Swapping side chains on a minibinder for a DUF2188 protein

The target was a DUF2188 domain-containing protein from Bacteroidaceae.

Target sequence: MKTYDIYFSDGSSSDNKGFFIRTEEKAIRMAEDMLVKGNSYIEDYAGGTISVVDSEGNTVWSKPIPVQ

Starting binder sequence: NKKKKSVEELFRESGLRLLDQFVEYVKENKDEDDEKYSKEELVEIFKIAFRRDVKMLTKNTGSSVSAEFVKELWEMLRKMLKKNI

Here is the predicted structure of the unmutated complex.
């Protein structure tokens, strides 16, 4: 089964929002939605990076998180 | 001022969070024909996610843990997973 996850990083800390998402498109939409609406992860990792990763840990999509 | 968390605690906390997310995922997809995946298959799916998490944490934080620690953490998470599925 192929799954995607969304990772947050600021270079020293990291977290994930592991929904075991089945498609790359859905994972990207969810990550973009977090950027638009905001949440605690976006606030905690401001200035860092949000990424969508595949089952092997390859980053297939990435954007900077705006500084608040 | 921020209390320094050990690298091992960072990896353990992440693994526990991943386990909680996976258990919730399985419960949400468990209903009616929930015989789709055997317990062994679910364990393998979670193992892939755990191995990915270890890679991502190492990459994203610049910190690593020993192979022995990873093996022991996996055994703990695997036991907890089996109890919840």
């Amino acid at each position: 089964m192929k799954t995607y996850d969304i990772y947050f990083s600021d270079g020293s800390s990291s977290d994930n929002k592991g929904f075991f998402i089945r498609t790359e498109e859905k994972a990207i939409r969810m990550a973009e939605d977090m950027l638009v609406k905001g949440n605690s992860y976006i606030e905690d990792y401001a200035g860092g990076t949000i990424s969508v990763v595949d089952s092997e840990g390859n980053t297939v999509w990435s954007k900077p998180i705006p500084v608040q | 001022n921020k209390k320094k968390k050990s690298v091992e605690e960072l990896f353990r906390e992440s693994g526990l969070r991943l386990l909680d997310q996976f258990v919730e995922y399985v419960k949400e997809n468990k209903d009616e024909d929930d015989e789709k995946y055997s317990k062994e298959e679910l364990v393998e799916i979670f193992k892939i996610a755990f191995r990915r998490d270890v890679k991502m944490l190492t990459k994203n934080t610049g910190s690593s843990v020993s192979a022995e620690f990873v093996k022991e953490l996996w055994e703990m998470l695997r036991k907890m997973l089996k109890k919840n599925i």

Every structure and outcome here reflects a computational prediction of the interface, and none was measured in a lab.

Round 1 tried F22W/N60R. The binder's Phe22, in its first helix, rested against the target's Phe20, while Asn60, in its second helix, hydrogen bonded to the target's Ser9 and Ser14. When these swaps were introduced, predicted binding declined sharply, so the starting design remained the baseline, the best design so far. The variant could not be placed reliably on the target. Both new side chains were larger, and either may have crowded the interface.

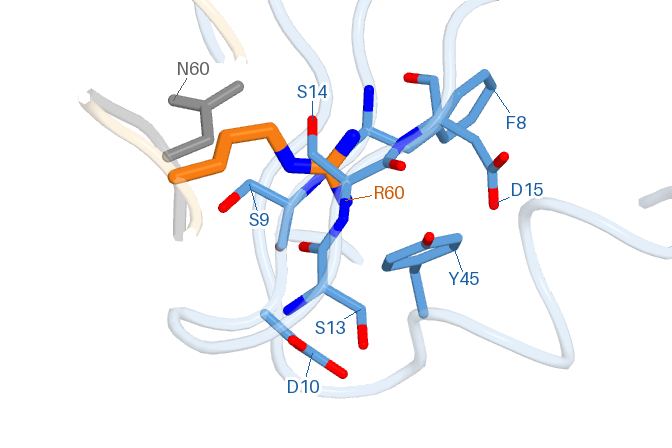
N60R overlaid on the earlier pose, with the old side chain in gray, the new one in orange, and target residues including Ser9, Ser14 and Asp15 in blue. The close-ups each come from a single predicted structure, whose polar contacts are dashed; the text goes by what most predictions agree on, which may be fewer bonds.

Round 2 changed two neighbors in the second helix with R52M/D53E. Arg52 had hydrogen bonded to the target's Thr3 and the backbone of its Asp54, and Asp53 to the target's Tyr7. Judged against the baseline, the variant's modelled hold was far looser. No dependable binding position emerged. Methionine cannot donate arginine's side-chain hydrogen bonds, and glutamate carries its charge farther out than aspartate, so either could have been responsible.

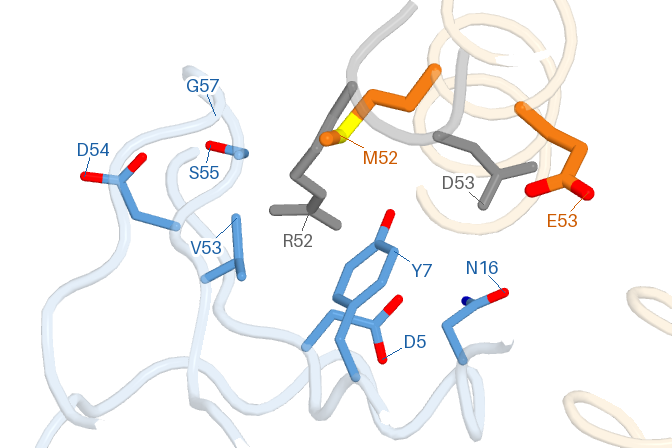
R52M/D53E beside the target's Asp5, Tyr7, Asn16 and Asp54.

Round 3 combined Y37Q/D53V. The binder's Tyr37 reached from a loop to the target's Met1, and Asp53 was the partner of the target's Tyr7. Against the target, the pair made for a much worse predicted binder. Its placement was too uncertain to read contacts from. Valine has no polar group to offer a tyrosine hydroxyl, although losing the loop's aromatic ring may also have mattered.

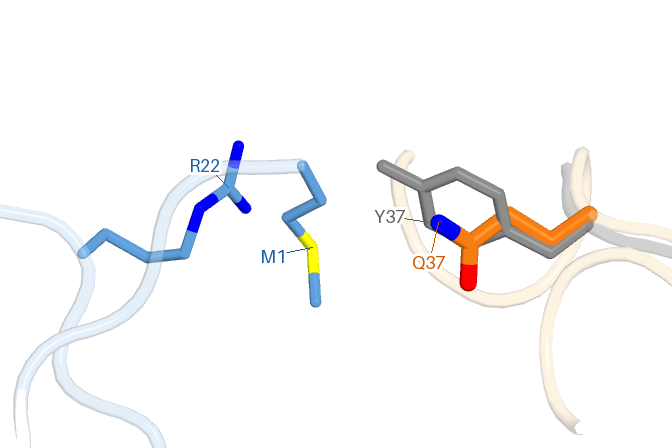
Y37Q overlaid on the earlier pose, near the target's Met1 and Arg22.

Round 4 tested N60F alone, replacing the asparagine that bonded to the target's Ser9 and Ser14. The variant was expected to bind far more weakly than the baseline. Phe60 lay against only the target's Ser14, and the binder's Gln21 lost contact with the target's Gly18. In this setting, the ring apparently gave up hydrogen bonds without finding enough packing in return.

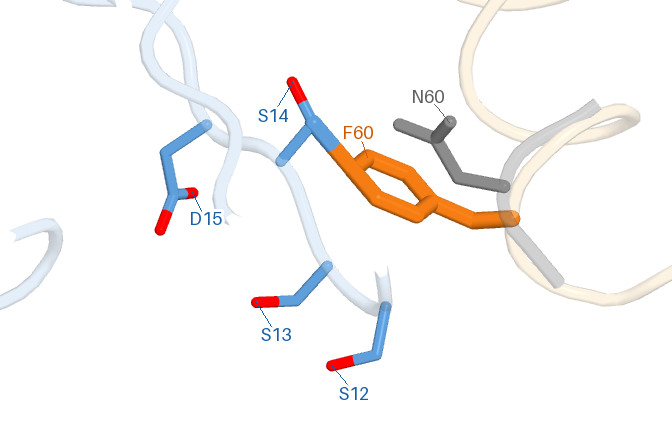
N60F with the old binder overlaid on the new pose, beside the target's Ser12, Ser13, Ser14 and Asp15.

Round 5 brought D53N/K59F to the second helix. Asp53 held the target's Tyr7, whereas Lys59 only grazed the target's Thr59. With these swaps in place, computed binding fell steeply, and there was no convincing bound arrangement. Asparagine keeps aspartate's shape but drops its charge, so the charge may have mattered, but its effect could not be separated from that of the new phenylalanine.

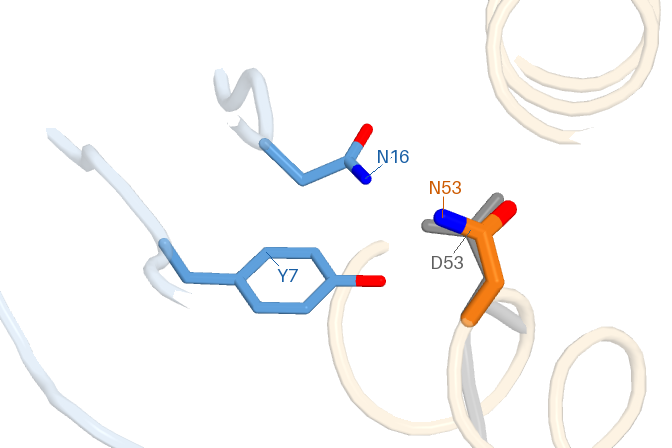
D53N overlaid on the earlier pose, with the target's Tyr7 and Asn16.

Round 6 tried K2R/L57Y. Lys2, in the binder's opening loop, brushed the target's Ser13, and Leu57, in the second helix, sat against the target's Ser14. Compared with the baseline, the predicted hold was looser. Arg2 found no lasting partner, and Tyr57 only skimmed the serine that leucine had covered. The binder's Arg17 gained a bond to the target's Tyr41, but the binder's Gln21 and Asn60 lost hydrogen bonds, perhaps because the bulkier tyrosine shifted the fit.

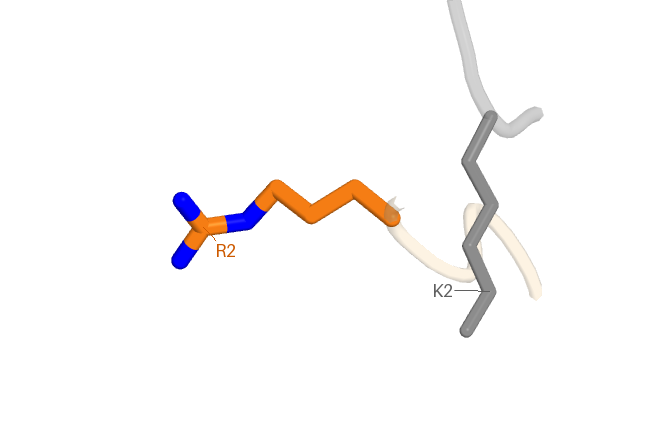
K2R with the old binder overlaid on the new pose and no target residue near enough to draw.

Round 7 used D53Y/N60Y, exchanging the small polar residues that bonded to the target's Tyr7, Ser9 and Ser14. In the prediction, this made for a far worse binder, with no trustworthy position on the target. Large rings on the same face of the helix may have been more than this surface could accommodate.

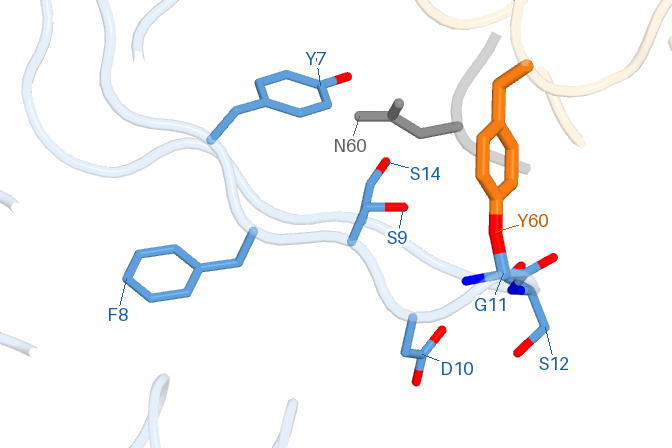
N60Y among the target's Tyr7, Ser9, Ser12 and Ser14.

Round 8 paired Q21A/N60L. Gln21, in the first helix, hydrogen bonded to the target's Asn16 and Gly18 backbone, while Asn60 engaged the target's Ser9 and Ser14. Much weaker binding than the baseline's was predicted. Ala21 touched the target's Gly18 and Phe20, and Leu60 its Tyr7, Ser9 and Ser14, but the binder's Arg52 lost its bond to the target's Asp54. The new nonpolar contacts seemingly did not repay the lost polar ones.

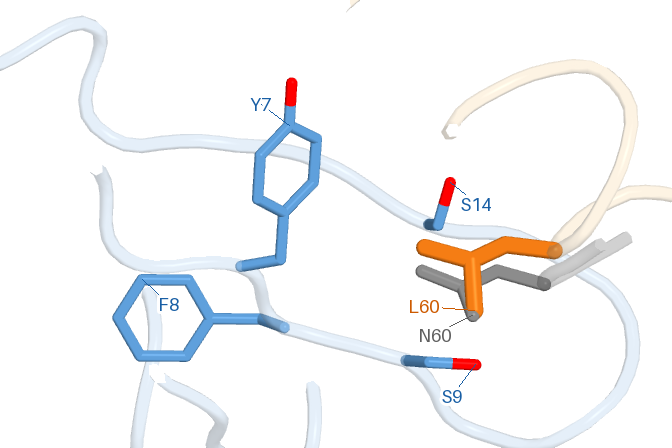
N60L next to the target's Tyr7, Phe8, Ser9 and Ser14.

Round 9 made the adjacent swaps Q21Y/F22M, where glutamine had met the target's Asn16 and Gly18 and phenylalanine its Phe20. When they entered the baseline, modelled binding declined greatly. Tyr21 lay against the target's Gly18 and Phe19 without glutamine's hydrogen bonds, and Met22 still reached the target's Phe20. The binder's Asn60 also lost its backbone bond to the target's Ser9, suggesting that the disturbance spread to the other helix.

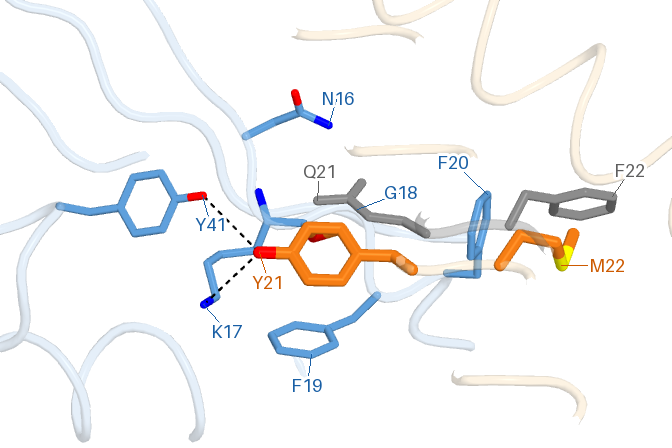
Q21Y/F22M facing the target's Asn16, Gly18, Phe19 and Phe20.

Round 10 tested Q21E, turning the amide that bonded to the target's Asn16 and Gly18 into an acid. Judged against the baseline, the computed hold was far looser, and the binder had no well-defined placement. Glutamate is nearly the same size as glutamine, so the likely trouble was a negative group that could not donate a hydrogen bond sitting close to the target's backbone.

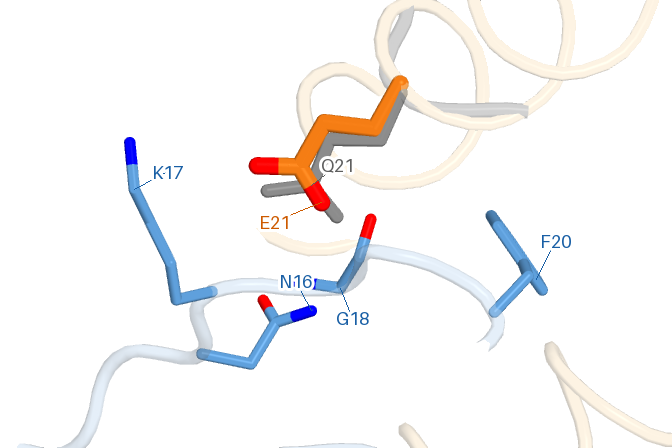
Q21E overlaid on the earlier pose, with the target's Asn16, Lys17, Gly18 and Phe20.

Round 11 combined K5R/N60F. Lys5, in the opening loop, had no consistent target contact, and Asn60 bonded to the target's Ser9 and Ser14. The pair made for a far better predicted binder and became the new baseline. Arg5 formed a salt bridge with the target's Asp15 and hydrogen bonded to its Ser13, Tyr45 and Ser14 backbone. Phe60 settled against the target's Tyr7, Ser9 and Val53. The binder's own Ser14 and Arg17 gained bonds to the target's Asn16, and Arg17 also to the target's Tyr41, although the binder's Gln21 lost its hydrogen bonds.

Since N60F alone had fared badly in round 4, K5R made the difference between those two variants. Arginine's broad, charged tip can bond in several directions at once, and it plausibly anchored the loop and helped seat the ring. K5R was not tried alone, so whether Phe60 added anything remained open.

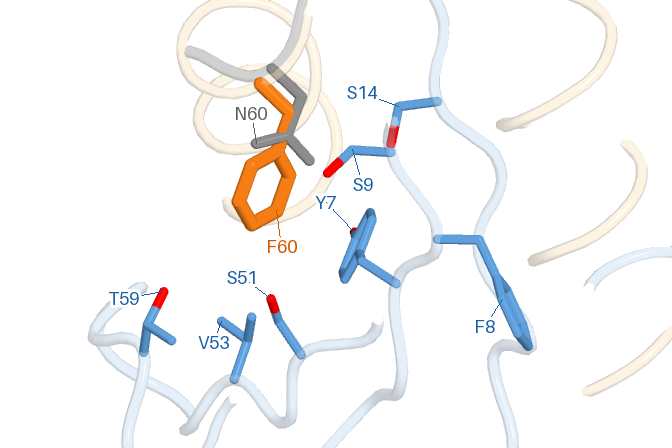
N60F beside the target's Tyr7, Ser9, Ser14 and Val53.

Round 12 applied R17Y/F60A to this new baseline. Arg17, in the first helix, made a salt bridge with the target's Asp15 and bonded to its Asn16 and Tyr41, while Phe60 covered its Tyr7, Ser9 and Val53. The variant was expected to bind much more weakly. No reliable complex emerged, possibly because the swaps removed a charge pair from one helix and a broad packing surface from the other.

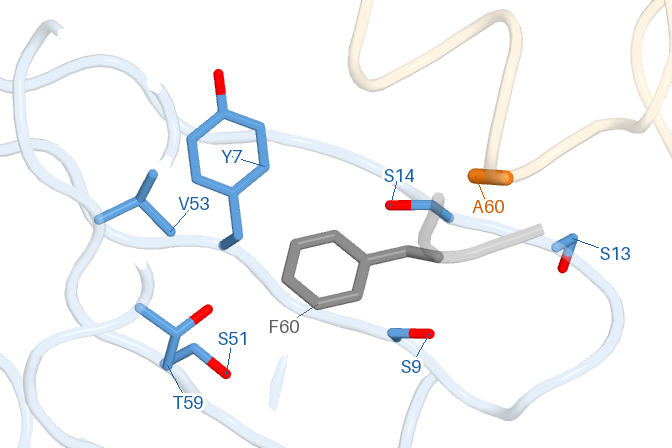
F60A with the target's Tyr7, Ser9, Ser51 and Val53.

Round 13 tried K55S/T61I in the second helix. Lys55 bonded to the backbone of the target's Glu56, and Thr61 nestled against its Ser12, Ser13 and Ser14. Once these swaps were made, predicted binding dropped sharply. Ser55 made no stable contact, while Ile61 touched the same serines as before. The binder's Arg5, Arg17 and Phe60 each lost some contact. Serine was probably too short to reach, and isoleucine may have suited the polar patch poorly.

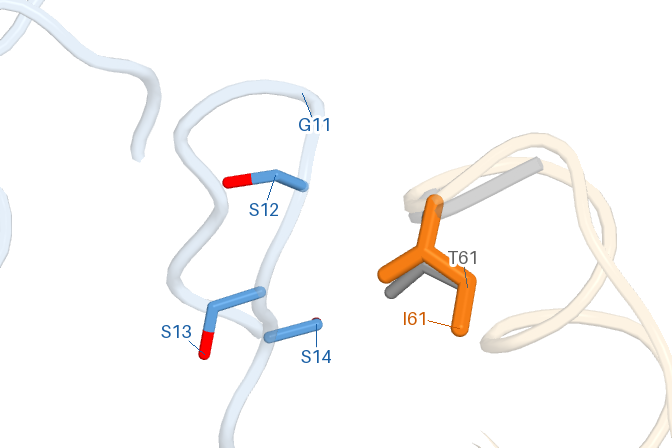
T61I against the target's Gly11, Ser12, Ser13 and Ser14.

Round 14 tested D53V/T61A. In this baseline, Asp53 bonded to the target's Tyr7 and Asn16, and Thr61 lay along its run of serines. Next to the baseline, the modelled hold was much looser, and the binding position was unresolved. Valine's inability to keep aspartate's bonds was a plausible cause, as in round 3, but trimming the threonine may have contributed.

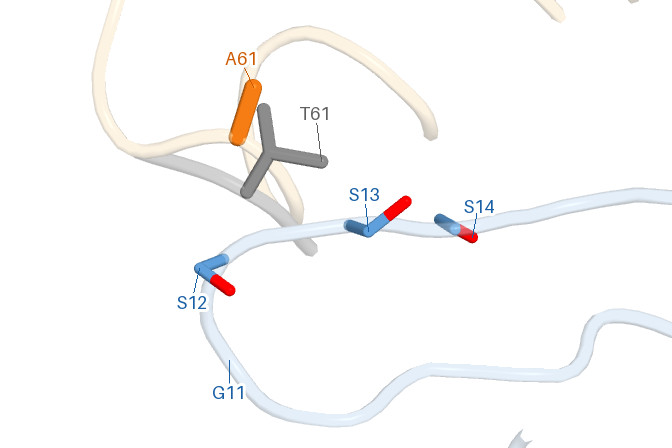
T61A overlaid on the earlier pose, near the target's Gly11 through Ser14.

Round 15 paired L10S/R52H. Leu10, in the first helix, made only glancing contact with the target's Ser13 and Ser14. Arg52 bonded to the target's Thr3 and Asp54 and stretched across its Val53, Ser55 and Gly57. These swaps made for a far worse computed binder, which could not be positioned with any certainty. Histidine probably lacked arginine's reach, and serine may also have weakened the first helix.

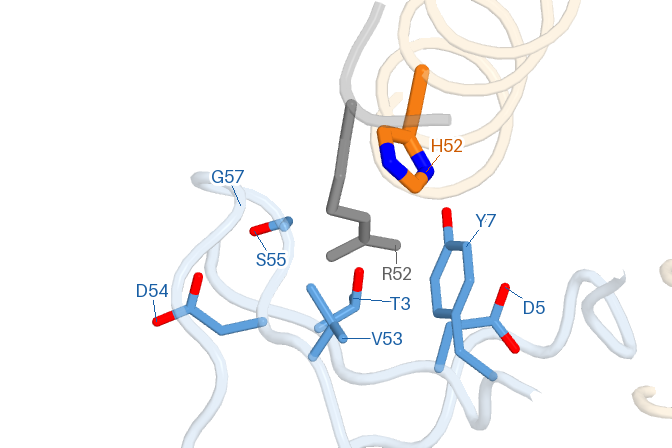
R52H among the target's Thr3, Asp5, Val53, Asp54 and Gly57.

Round 16 introduced R52I/L57Q, replacing the arginine bonded to the target's Thr3 and Asp54 and the leucine resting on its Ser14. Predicted binding was far weaker than the baseline's, with no clear bound structure to inspect. Isoleucine's side chain cannot hydrogen bond, which offered one explanation, though the more polar glutamine could have shared the blame.

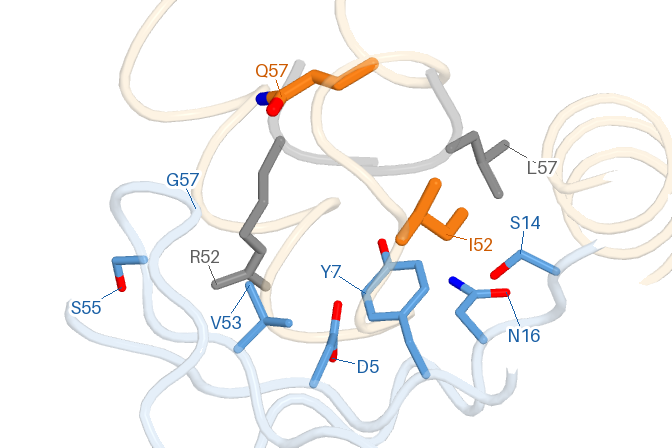
R52I/L57Q overlaid on the earlier pose, with the target's Tyr7, Ser14, Val53 and Ser55.

Round 17 tried R5Y/Y25L. Arg5 tied the opening loop to the target's Ser13, Ser14, Asp15 and Tyr45. Tyr25, in the first helix, leaned on the target's Met1 and Phe20 and bonded to its Arg22. When both were swapped, computed binding declined steeply, and no credible placement remained. Tyrosine could not supply the salt bridge, nor leucine the hydroxyl, so either loss may have been costly.

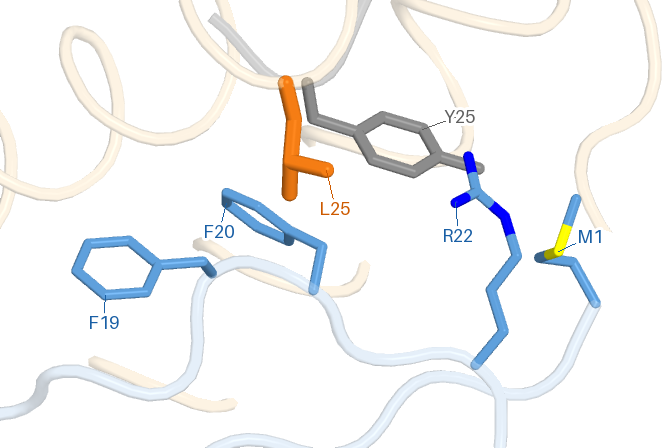
Y25L near the target's Met1, Phe19, Phe20 and Arg22.

Round 18 made the single swap E35F at a binder loop position with no regular target contact. Judged against the baseline, the predicted hold was firmer, and the swap was kept. Phe35 had no steady partner on the target either, and the only gain was packing between the binder's Arg17 and the target's Lys17. The contacts did not clearly explain the improvement, which may have been indirect.

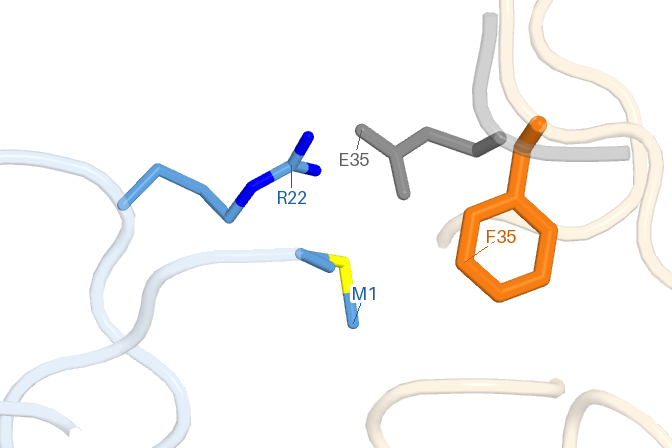
E35F with the target's Met1 and Arg22.

The best design overall carried K5R/E35F/N60F and was predicted to bind far better than the starting design.

Final binder sequence: NKKKRSVEELFRESGLRLLDQFVEYVKENKDEDDFKYSKEELVEIFKIAFRRDVKMLTKFTGSSVSAEFVKELWEMLRKMLKKNI

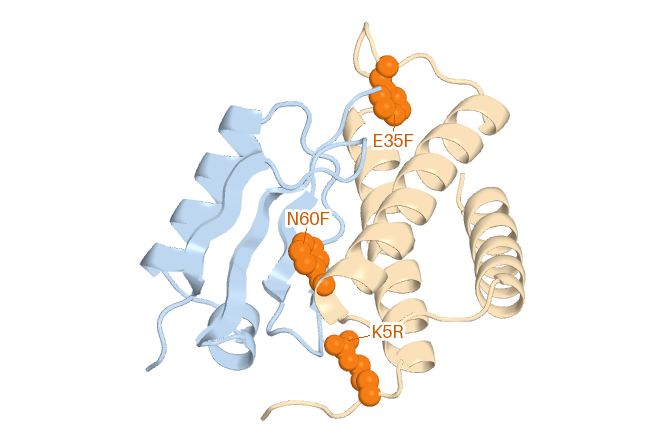
The whole final complex, with the target in pale blue, the binder in pale orange, and the side chains changed from the start as orange spheres.

The predictions favored a binder that met this target's polar groups and exposed backbone with arginines. Arg5 had the clearest support, and both it and the binder's Arg17 paired with the target's Asp15 while bonding to nearby residues. The binder's Arg52 held the target's Thr3 and Asp54, and the short, acidic Asp53 beside it bonded to the target's Tyr7 and Asn16. Every variant that replaced Arg52 or Asp53 fared far worse, although each also carried another swap.

Around those bonds, the favored design supplied close packing. The binder's Leu18, Phe22, Tyr25 and Ala49 gathered on the target's Phe20, Met56 and Phe60 covered the target's Tyr7 and Val53, and the moderately sized Leu57 and Thr61 fitted against its serines. Phenylalanine at binder position 60 did well only alongside Arg5, and at position 35 it helped for no evident reason. The predictions favored keeping neutral glutamine at binder position 21 and avoiding an acid there. More tentatively, they argued against extra bulk at positions 57 and 61, and against trading the charged anchors for side chains unable to make the same bonds.